Substitutions in a nanobody against ribosomal protein bS6

The target is small ribosomal subunit protein bS6 from Herpetosiphonaceae: MFHVGENIVRAYEMMTVLRPDLGGEEELNTTIETIQGYIKAQGGEVASTEQGAPWGRRKLAYPIDDYTEGFYFLTHFTLNADRVTEVERHLKLAPQILRYLLIRDETKR

The starting nanobody, numbered sequentially along its chain: EVQLVESGGGLVQAGGSLRLSCVASGITRGLYFAAWYRQPPGNERDWVATIFGDIPFYADSVKGRFTVSRDNAKNTLYLQMNSLEPEDTATYYCWDRRRQIWGQGTLVTVSS

Modelled complex:
Amino acid sequence: MFHVGENIVRAYEMMTVLRPDLGGEEELNTTIETIQGYIKAQGGEVASTEQGAPWGRRKLAYPIDDYTEGFYFLTHFTLNADRVTEVERHLKLAPQILRYLLIRDETKR
Amino acid sequence: EVQLVESGGGLVQAGGSLRLSCVASGITRGLYFAAWYRQPPGNERDWVATIFGDIPFYADSVKGRFTVSRDNAKNTLYLQMNSLEPEDTATYYCWDRRRQIWGQGTLVTVSS
């Protein structure tokens, strides 16, 4: 029987959609690094960031704030489960982010 | 151990439809981050479609004709293929991104 109620580090995958009008590639990369910083500030570790297919600049399924496109990227990271809410608080306040979807990696026991 | 088994391939005439299934066994949480790839005869494996959560992504060559979906209760990933063309002839593979495993593939042949 495993322990109950302990804080543990968990793996997460997060799809993030950025505004398409962030200027050039340099500003895009700076924004991605800022988002990684939200995770690292909470003691998390970023394992990878993916921008290749299927990600990158793509049309949105539905417009968000009149944008019809966005820049998609995937971040794979680990973080104490208790700190996820704080990371999400920063993501919700970031003006560069149109949408994010966070999925926890789980293993059936 | 997790295994992926594709099915639903076969011979179909151009303009026809097929529905591919990828059933995952030994999994804990279904195929939340998974993809379809295809390998035409004598060619490299090409990306077809990805699903992340309930959000689908498609290669330009199949957009509007193919639909990827999943049924979490059945641990199954689907690829509905409509308006098939001979260029769609390939072995289709299911890819579970989270576990980095491939299925064995199912052959689709589209005749003119």

All structures and outcomes here are computed, and none has been confirmed by experiment.

Q: The binder's F52, in CDR2, rests against target E13, M15, W55, L74, L101 and I103. Is the target predicted to be bound less tightly after F to Q at position 52?

A: Yes, less tightly, so the starting design remains the current lead. The variant has no reliable placement on the target. A polar amide probably suits this largely hydrophobic patch poorly.

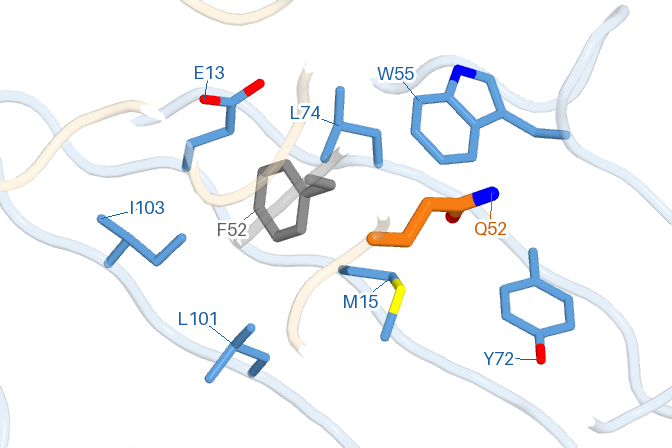
F to Q at position 52 near target M15, W55 and L74, with the old side chain gray, the new one orange and target residues blue. Only one of the repeated predictions is pictured each time, with dashes for its possible hydrogen bonds; the text counts only contacts that most of the models share.

Q: Binder Y32, in CDR1, has no consistent target contact, while Y58, in CDR2, makes a backbone hydrogen bond to target R58. What is the predicted effect on binding of Y to V at position 32 with Y to D at position 58?

A: Strongly positive, and this variant becomes the current lead. V32 grazes target I103, and D58 adds a salt bridge to the backbone bond with target R58. Binder W47 also gains contact with target A53, and binder I55 with target L101. A smaller side chain at 32 or the new charge pair may help, but their effects cannot be separated.

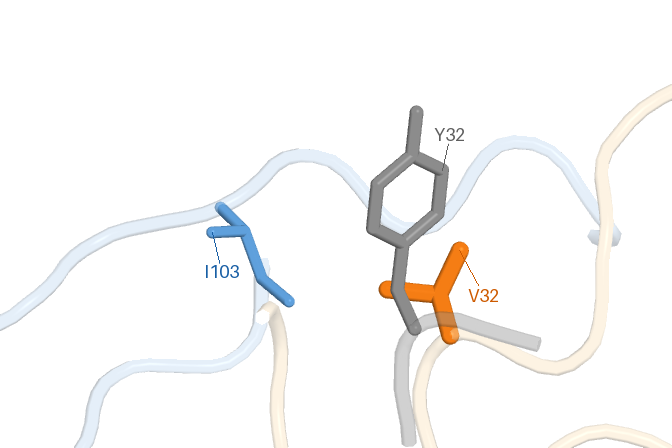
Y to V at position 32, beside target I103.

Q: In CDR1, binder R29 forms a salt bridge with target E106, and F33 lies against target E13, W55 and L74. With R to K at position 29 and F to E at position 33, does predicted binding drop?

A: Yes, it drops sharply, and neither substitution is kept. No dependable complex emerges. Lysine preserves the charge at 29, so an acid next to target E13 is the likelier problem.

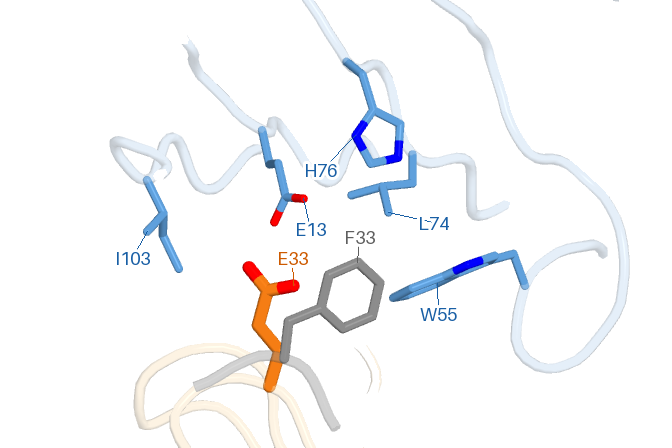
F to E at position 33, near target E13, W55 and L74.

Q: Binder V32 just brushes target I103, and F52 covers the hydrophobic patch. What is the expected affinity change for V to F at position 32 with F to H at position 52?

A: A large decrease, leaving the current lead in place. The binding arrangement is uncertain. Either extra bulk at 32 or a more polar ring at 52 could be responsible.

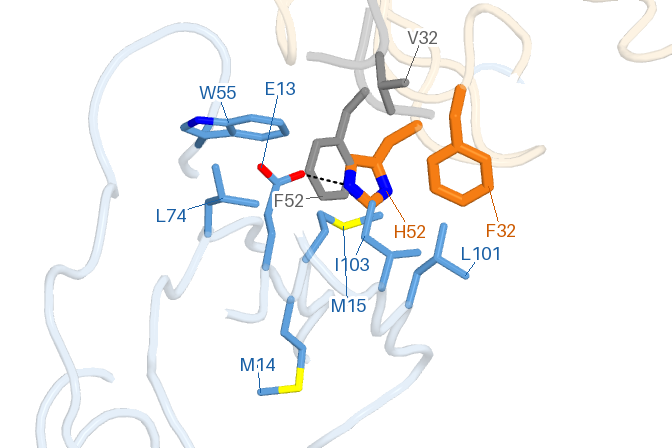
F to H at position 52 and V to F at position 32, with target M15, W55, L101 and I103.

Q: Binder F52 touches target M15, W55, L74 and their neighbours. Is F to H at position 52, on its own, predicted to help or hurt?

A: It hurts badly and is dropped. Again there is no trustworthy placement, so histidine can account for the previous loss without F32. A ring alone seems insufficient, perhaps because this patch favors a nonpolar one.

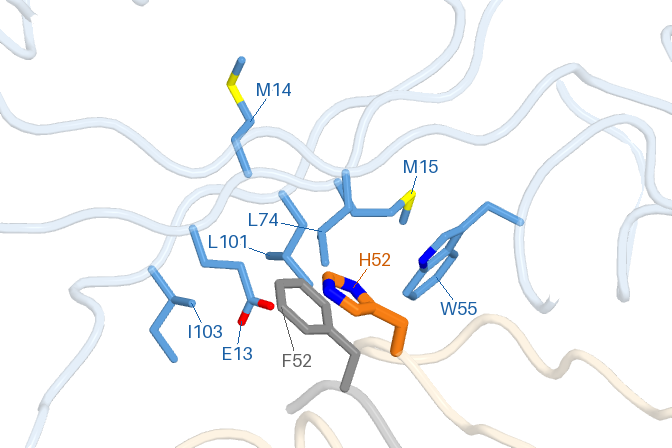
F to H at position 52, among target M15, W55, L74 and L101.

Q: Binder F33 contacts target E13, W55 and L74, and D58 pairs with target R58. Do F to Y at position 33 and D to Y at position 58 give better predicted affinity than the current lead has?

A: No, about equal affinity, so the current lead stays. Y33 hydrogen-bonds to target E50 and W55 and still touches L74. Y58 keeps the backbone bond without the salt bridge, and binder F57 loses contact with target M15. Gains and losses may cancel, or neither may matter much.

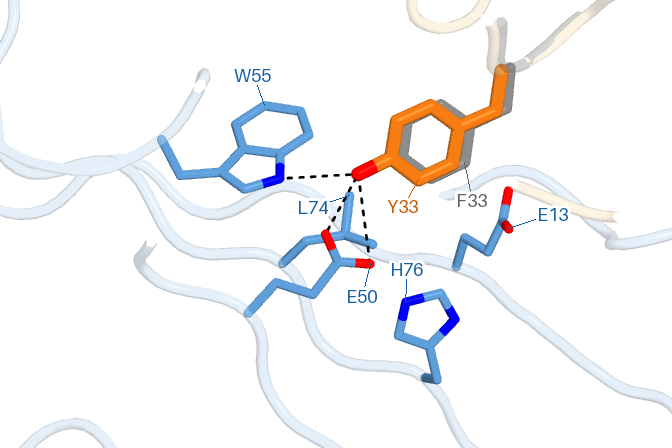
F to Y at position 33, with target E50, W55 and L74.

Q: Binder I55, in CDR2, leans on target L101. Is the target predicted to be bound less tightly after I to L at position 55?

A: No, more tightly, and this variant becomes the current lead. L55 touches target M15 as well as L101. Leucine is just as hydrophobic but branches farther from the backbone, which probably lets it reach both.

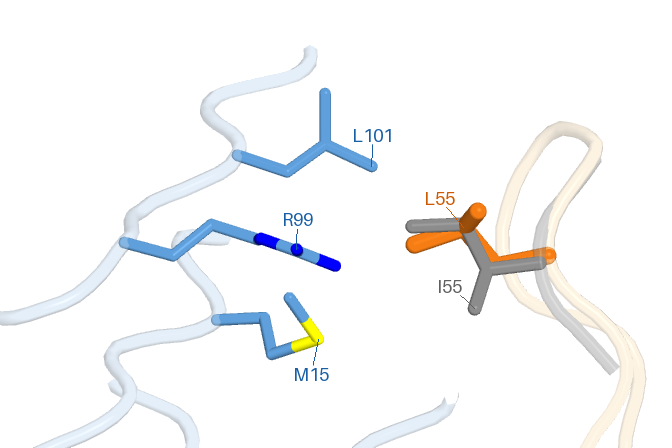
I to L at position 55, beside target M15 and L101.

Q: Binder F33 sits against target E13, W55 and L74. What is the predicted effect of F to G at position 33?

A: Negative, and strongly so, which leaves the current lead unchanged. G33 makes no lasting target contact, and binder R97 loses a hydrogen bond to target H76. Removing the side chain likely leaves a gap and may loosen the loop.

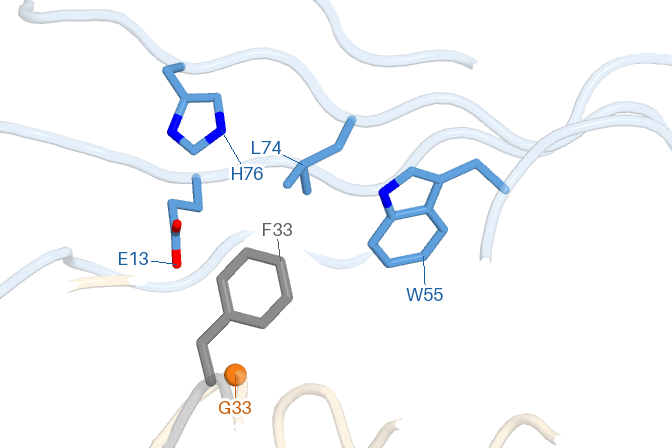
F to G at position 33, near target E13, W55, L74 and H76.

Q: Binder F57, in CDR2, nestles against target P54, W55, R58 and Y72, while binder R99, in CDR3, touches target T107. With F to D at position 57 and R to K at position 99, does predicted binding drop?

A: Yes, it drops steeply, and both are discarded. The variant cannot be placed with confidence. Losing the ring at 57 looks more damaging than exchanging basic residues at 99, though neither is isolated.

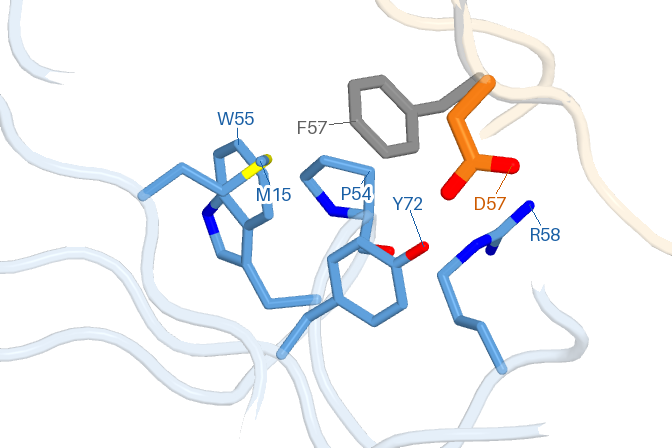
F to D at position 57, overlaid on the earlier design's pose near target P54, W55, R58 and Y72.

Q: Binder F57 lies among target P54, W55, R58 and Y72, and D58 makes a backbone bond to target R58. What is the expected affinity change for F to N at position 57 with D to G at position 58?

A: A large decrease, so the current lead stands. N57 touches target R58 and hydrogen-bonds to the P54 backbone, while G58 has no steady partner. Binder W47, T50 and F52 lose their contacts with target A53, P54 and W55, respectively. New contacts, including a salt bridge from binder D54 to target R99, apparently cannot replace the hold on that target loop.

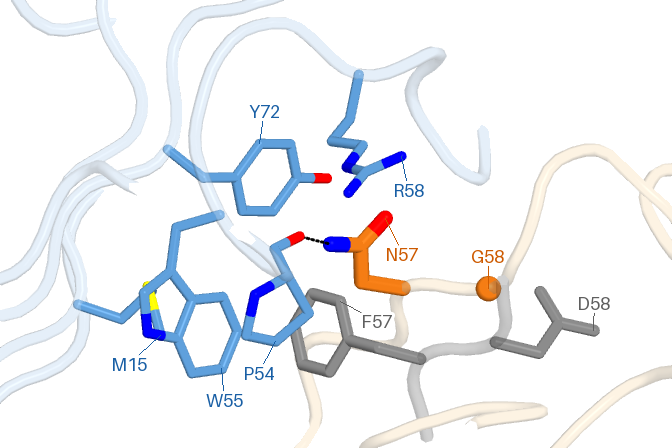
F to N at position 57 and D to G at position 58, with target P54, W55 and R58.

Q: Binder R98, in CDR3, forms salt bridges with target E13 and D105, hydrogen-bonds to the R104 backbone and touches T107. Binder F57 rests by target P54 and W55. Is R to L at position 98 with F to D at position 57 predicted to help or hurt?

A: It hurts greatly, and neither is retained. No reliable complex is found. Leucine cannot pair with acids, but the loss of F57 might be enough by itself.

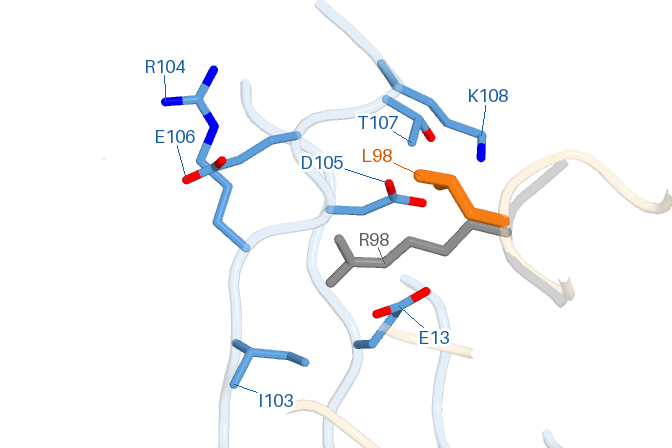
R to L at position 98, overlaid on the earlier design's pose near target E13, R104 and D105.

Q: Binder L55 contacts target M15 and L101, and binder R99 contacts target T107. Do L to H at position 55 and R to V at position 99 give better predicted affinity than the current lead has?

A: No, much poorer affinity, so both are dropped. H55 keeps M15 and hydrogen-bonds to target R99 but loses L101, while V99 has no consistent contact. Binder R97 loses its bond to target H76, and R98 its salt bridge to target E13. Weaker hydrophobic packing and a disturbed CDR3 may both contribute.

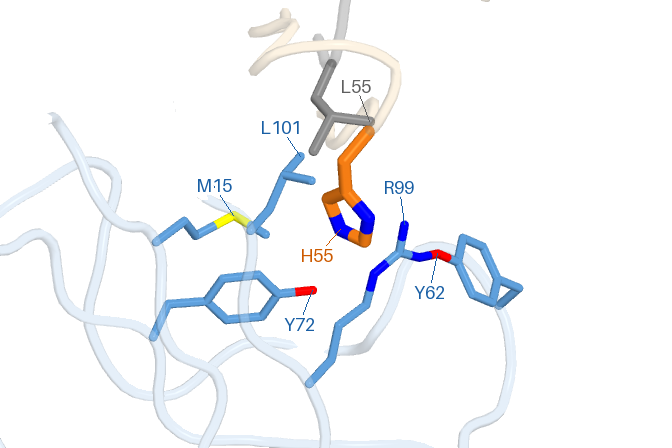
L to H at position 55, with target M15, R99 and L101.

Q: Binder F57 and D58 both meet target R58, with F57 also touching P54, W55 and Y72. Is the target predicted to be bound less tightly after F to D at position 57 and D to Y at position 58?

A: Yes, far less tightly, and the current lead stays. The placement is uncertain. Tyrosine at 58 has been tolerated in earlier designs, so suspicion falls on the aspartate at 57.

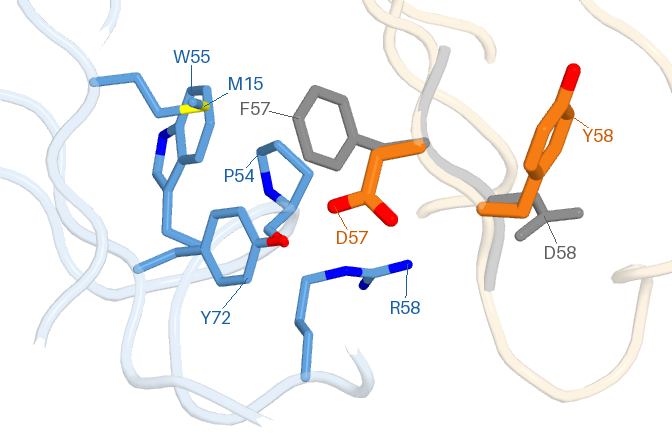
F to D at position 57 and D to Y at position 58, overlaid on the earlier design's pose near target P54, W55 and R58.

Q: Binder F52 covers the hydrophobic patch, and R97, in CDR3, makes a salt bridge to target E50 and a hydrogen bond to H76. What is the predicted effect of F to Y at position 52 with R to L at position 97?

A: Strongly negative, so neither is carried forward. No convincing arrangement emerges. The added hydroxyl may be hard to bury, and leucine cannot make arginine's polar bonds; either could explain the loss.

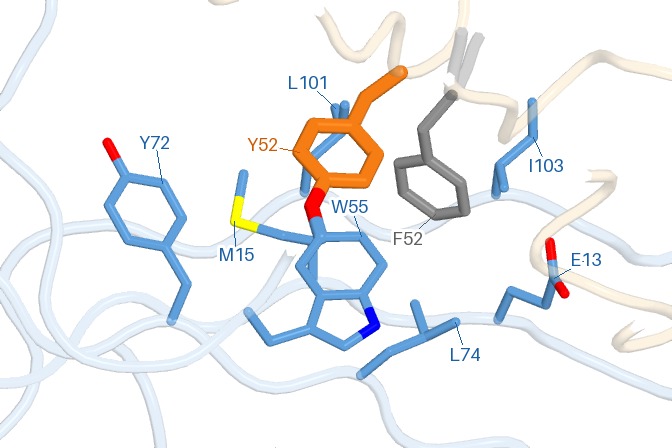
F to Y at position 52, among target M15, W55, L74 and L101.

Q: Binder F52 rests on the patch around target M15, and R97 bonds to target E50 and H76. With F to P at position 52 and R to K at position 97, does predicted binding drop?

A: Yes, it drops a long way, and the current lead holds. The complex is poorly defined. Proline removes the aromatic ring and constrains the backbone, which probably matters more than the charge-preserving change at 97.

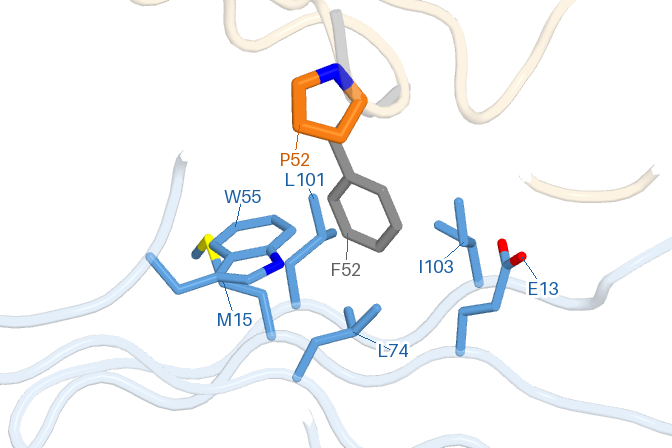
F to P at position 52, overlaid on the earlier design's pose near target M15, W55 and L74.

Q: Binder L55 touches target M15 and L101, and F57 touches target P54, W55, R58 and Y72. What is the expected affinity change for L to R at position 55 with F to D at position 57?

A: A large decrease, and both are set aside. The variant finds no dependable position. Charges replace hydrophobic side chains here, although every variant with D57 fares badly, so the cost of R55 is unknown.

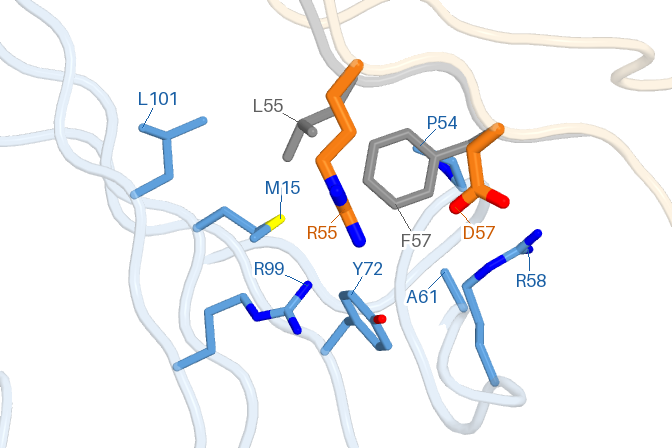
L to R at position 55 and F to D at position 57, overlaid on the earlier design's pose near target M15, P54, R58 and L101.

Q: Binder F33 contacts target E13, W55 and L74, and D58 makes a backbone bond to target R58. Is F to N at position 33 with D to E at position 58 predicted to help or hurt?

A: It helps, and this variant becomes the current lead. N33 gives up W55 and L74 but hydrogen-bonds to target E13, while E58 keeps the backbone bond. Binder R97 now also lies against target H76, and R98 gains a backbone bond to target K108. A neutral hydrogen-bond donor plausibly suits E13, but the credit belongs to the pair.

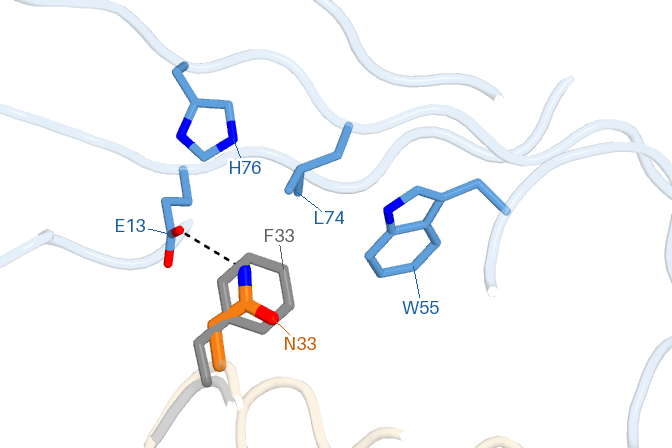
F to N at position 33, with target E13, W55 and L74.

Q: Binder F57 sits against target P54, W55, R58 and Y72, and R97 engages target E50 and H76. Do F to W at position 57 and R to T at position 97 give better predicted affinity than the current lead has?

A: No, far poorer affinity, so neither is kept. No reliable placement results. Tryptophan may be too bulky, and threonine is short and cannot form the salt bridge, but the blame cannot be divided.

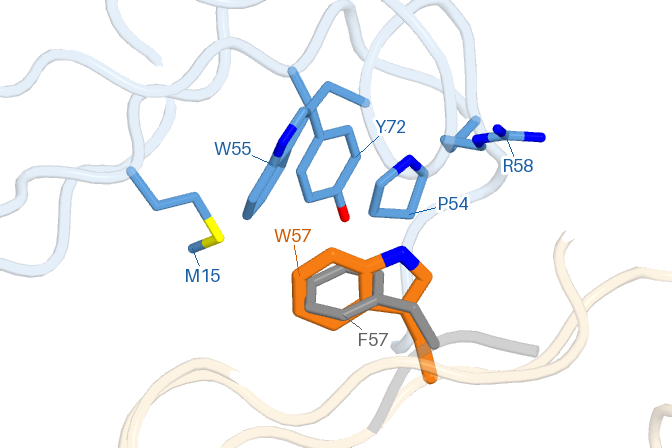
F to W at position 57, near target P54, W55, R58 and Y72.

The best design overall carries V32, N33, L55 and E58. It has a confidently modelled interface and is predicted to bind far better than the starting nanobody.

Its sequence is: EVQLVESGGGLVQAGGSLRLSCVASGITRGLVNAAWYRQPPGNERDWVATIFGDLPFEADSVKGRFTVSRDNAKNTLYLQMNSLEPEDTATYYCWDRRRQIWGQGTLVTVSS

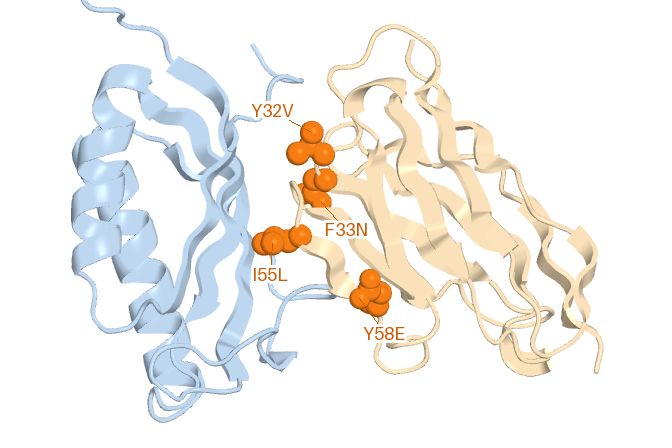
The final complex, with the target pale blue, the binder pale orange and side chains that differ from the start as orange spheres.

The predictions favor a hydrophobic CDR2: F52 on the target's M15, W55, L74, L101 and I103, L55 across M15 and L101, and F57 by P54, W55, R58 and Y72. Around this core, they favor keeping the binder's R97 and R98 opposite target E50, E13 and D105, although neither arginine is changed alone.

The preferred design also has a small hydrophobic residue at binder position 32, a neutral hydrogen-bond donor at 33 and an acid at 58, where the backbone bond persists more consistently than the salt bridge. The predictions argue most directly against glutamine or histidine at 52 and glycine at 33. Paired substitutions also caution against an acid at 33, polar residues at 55 and replacing F57.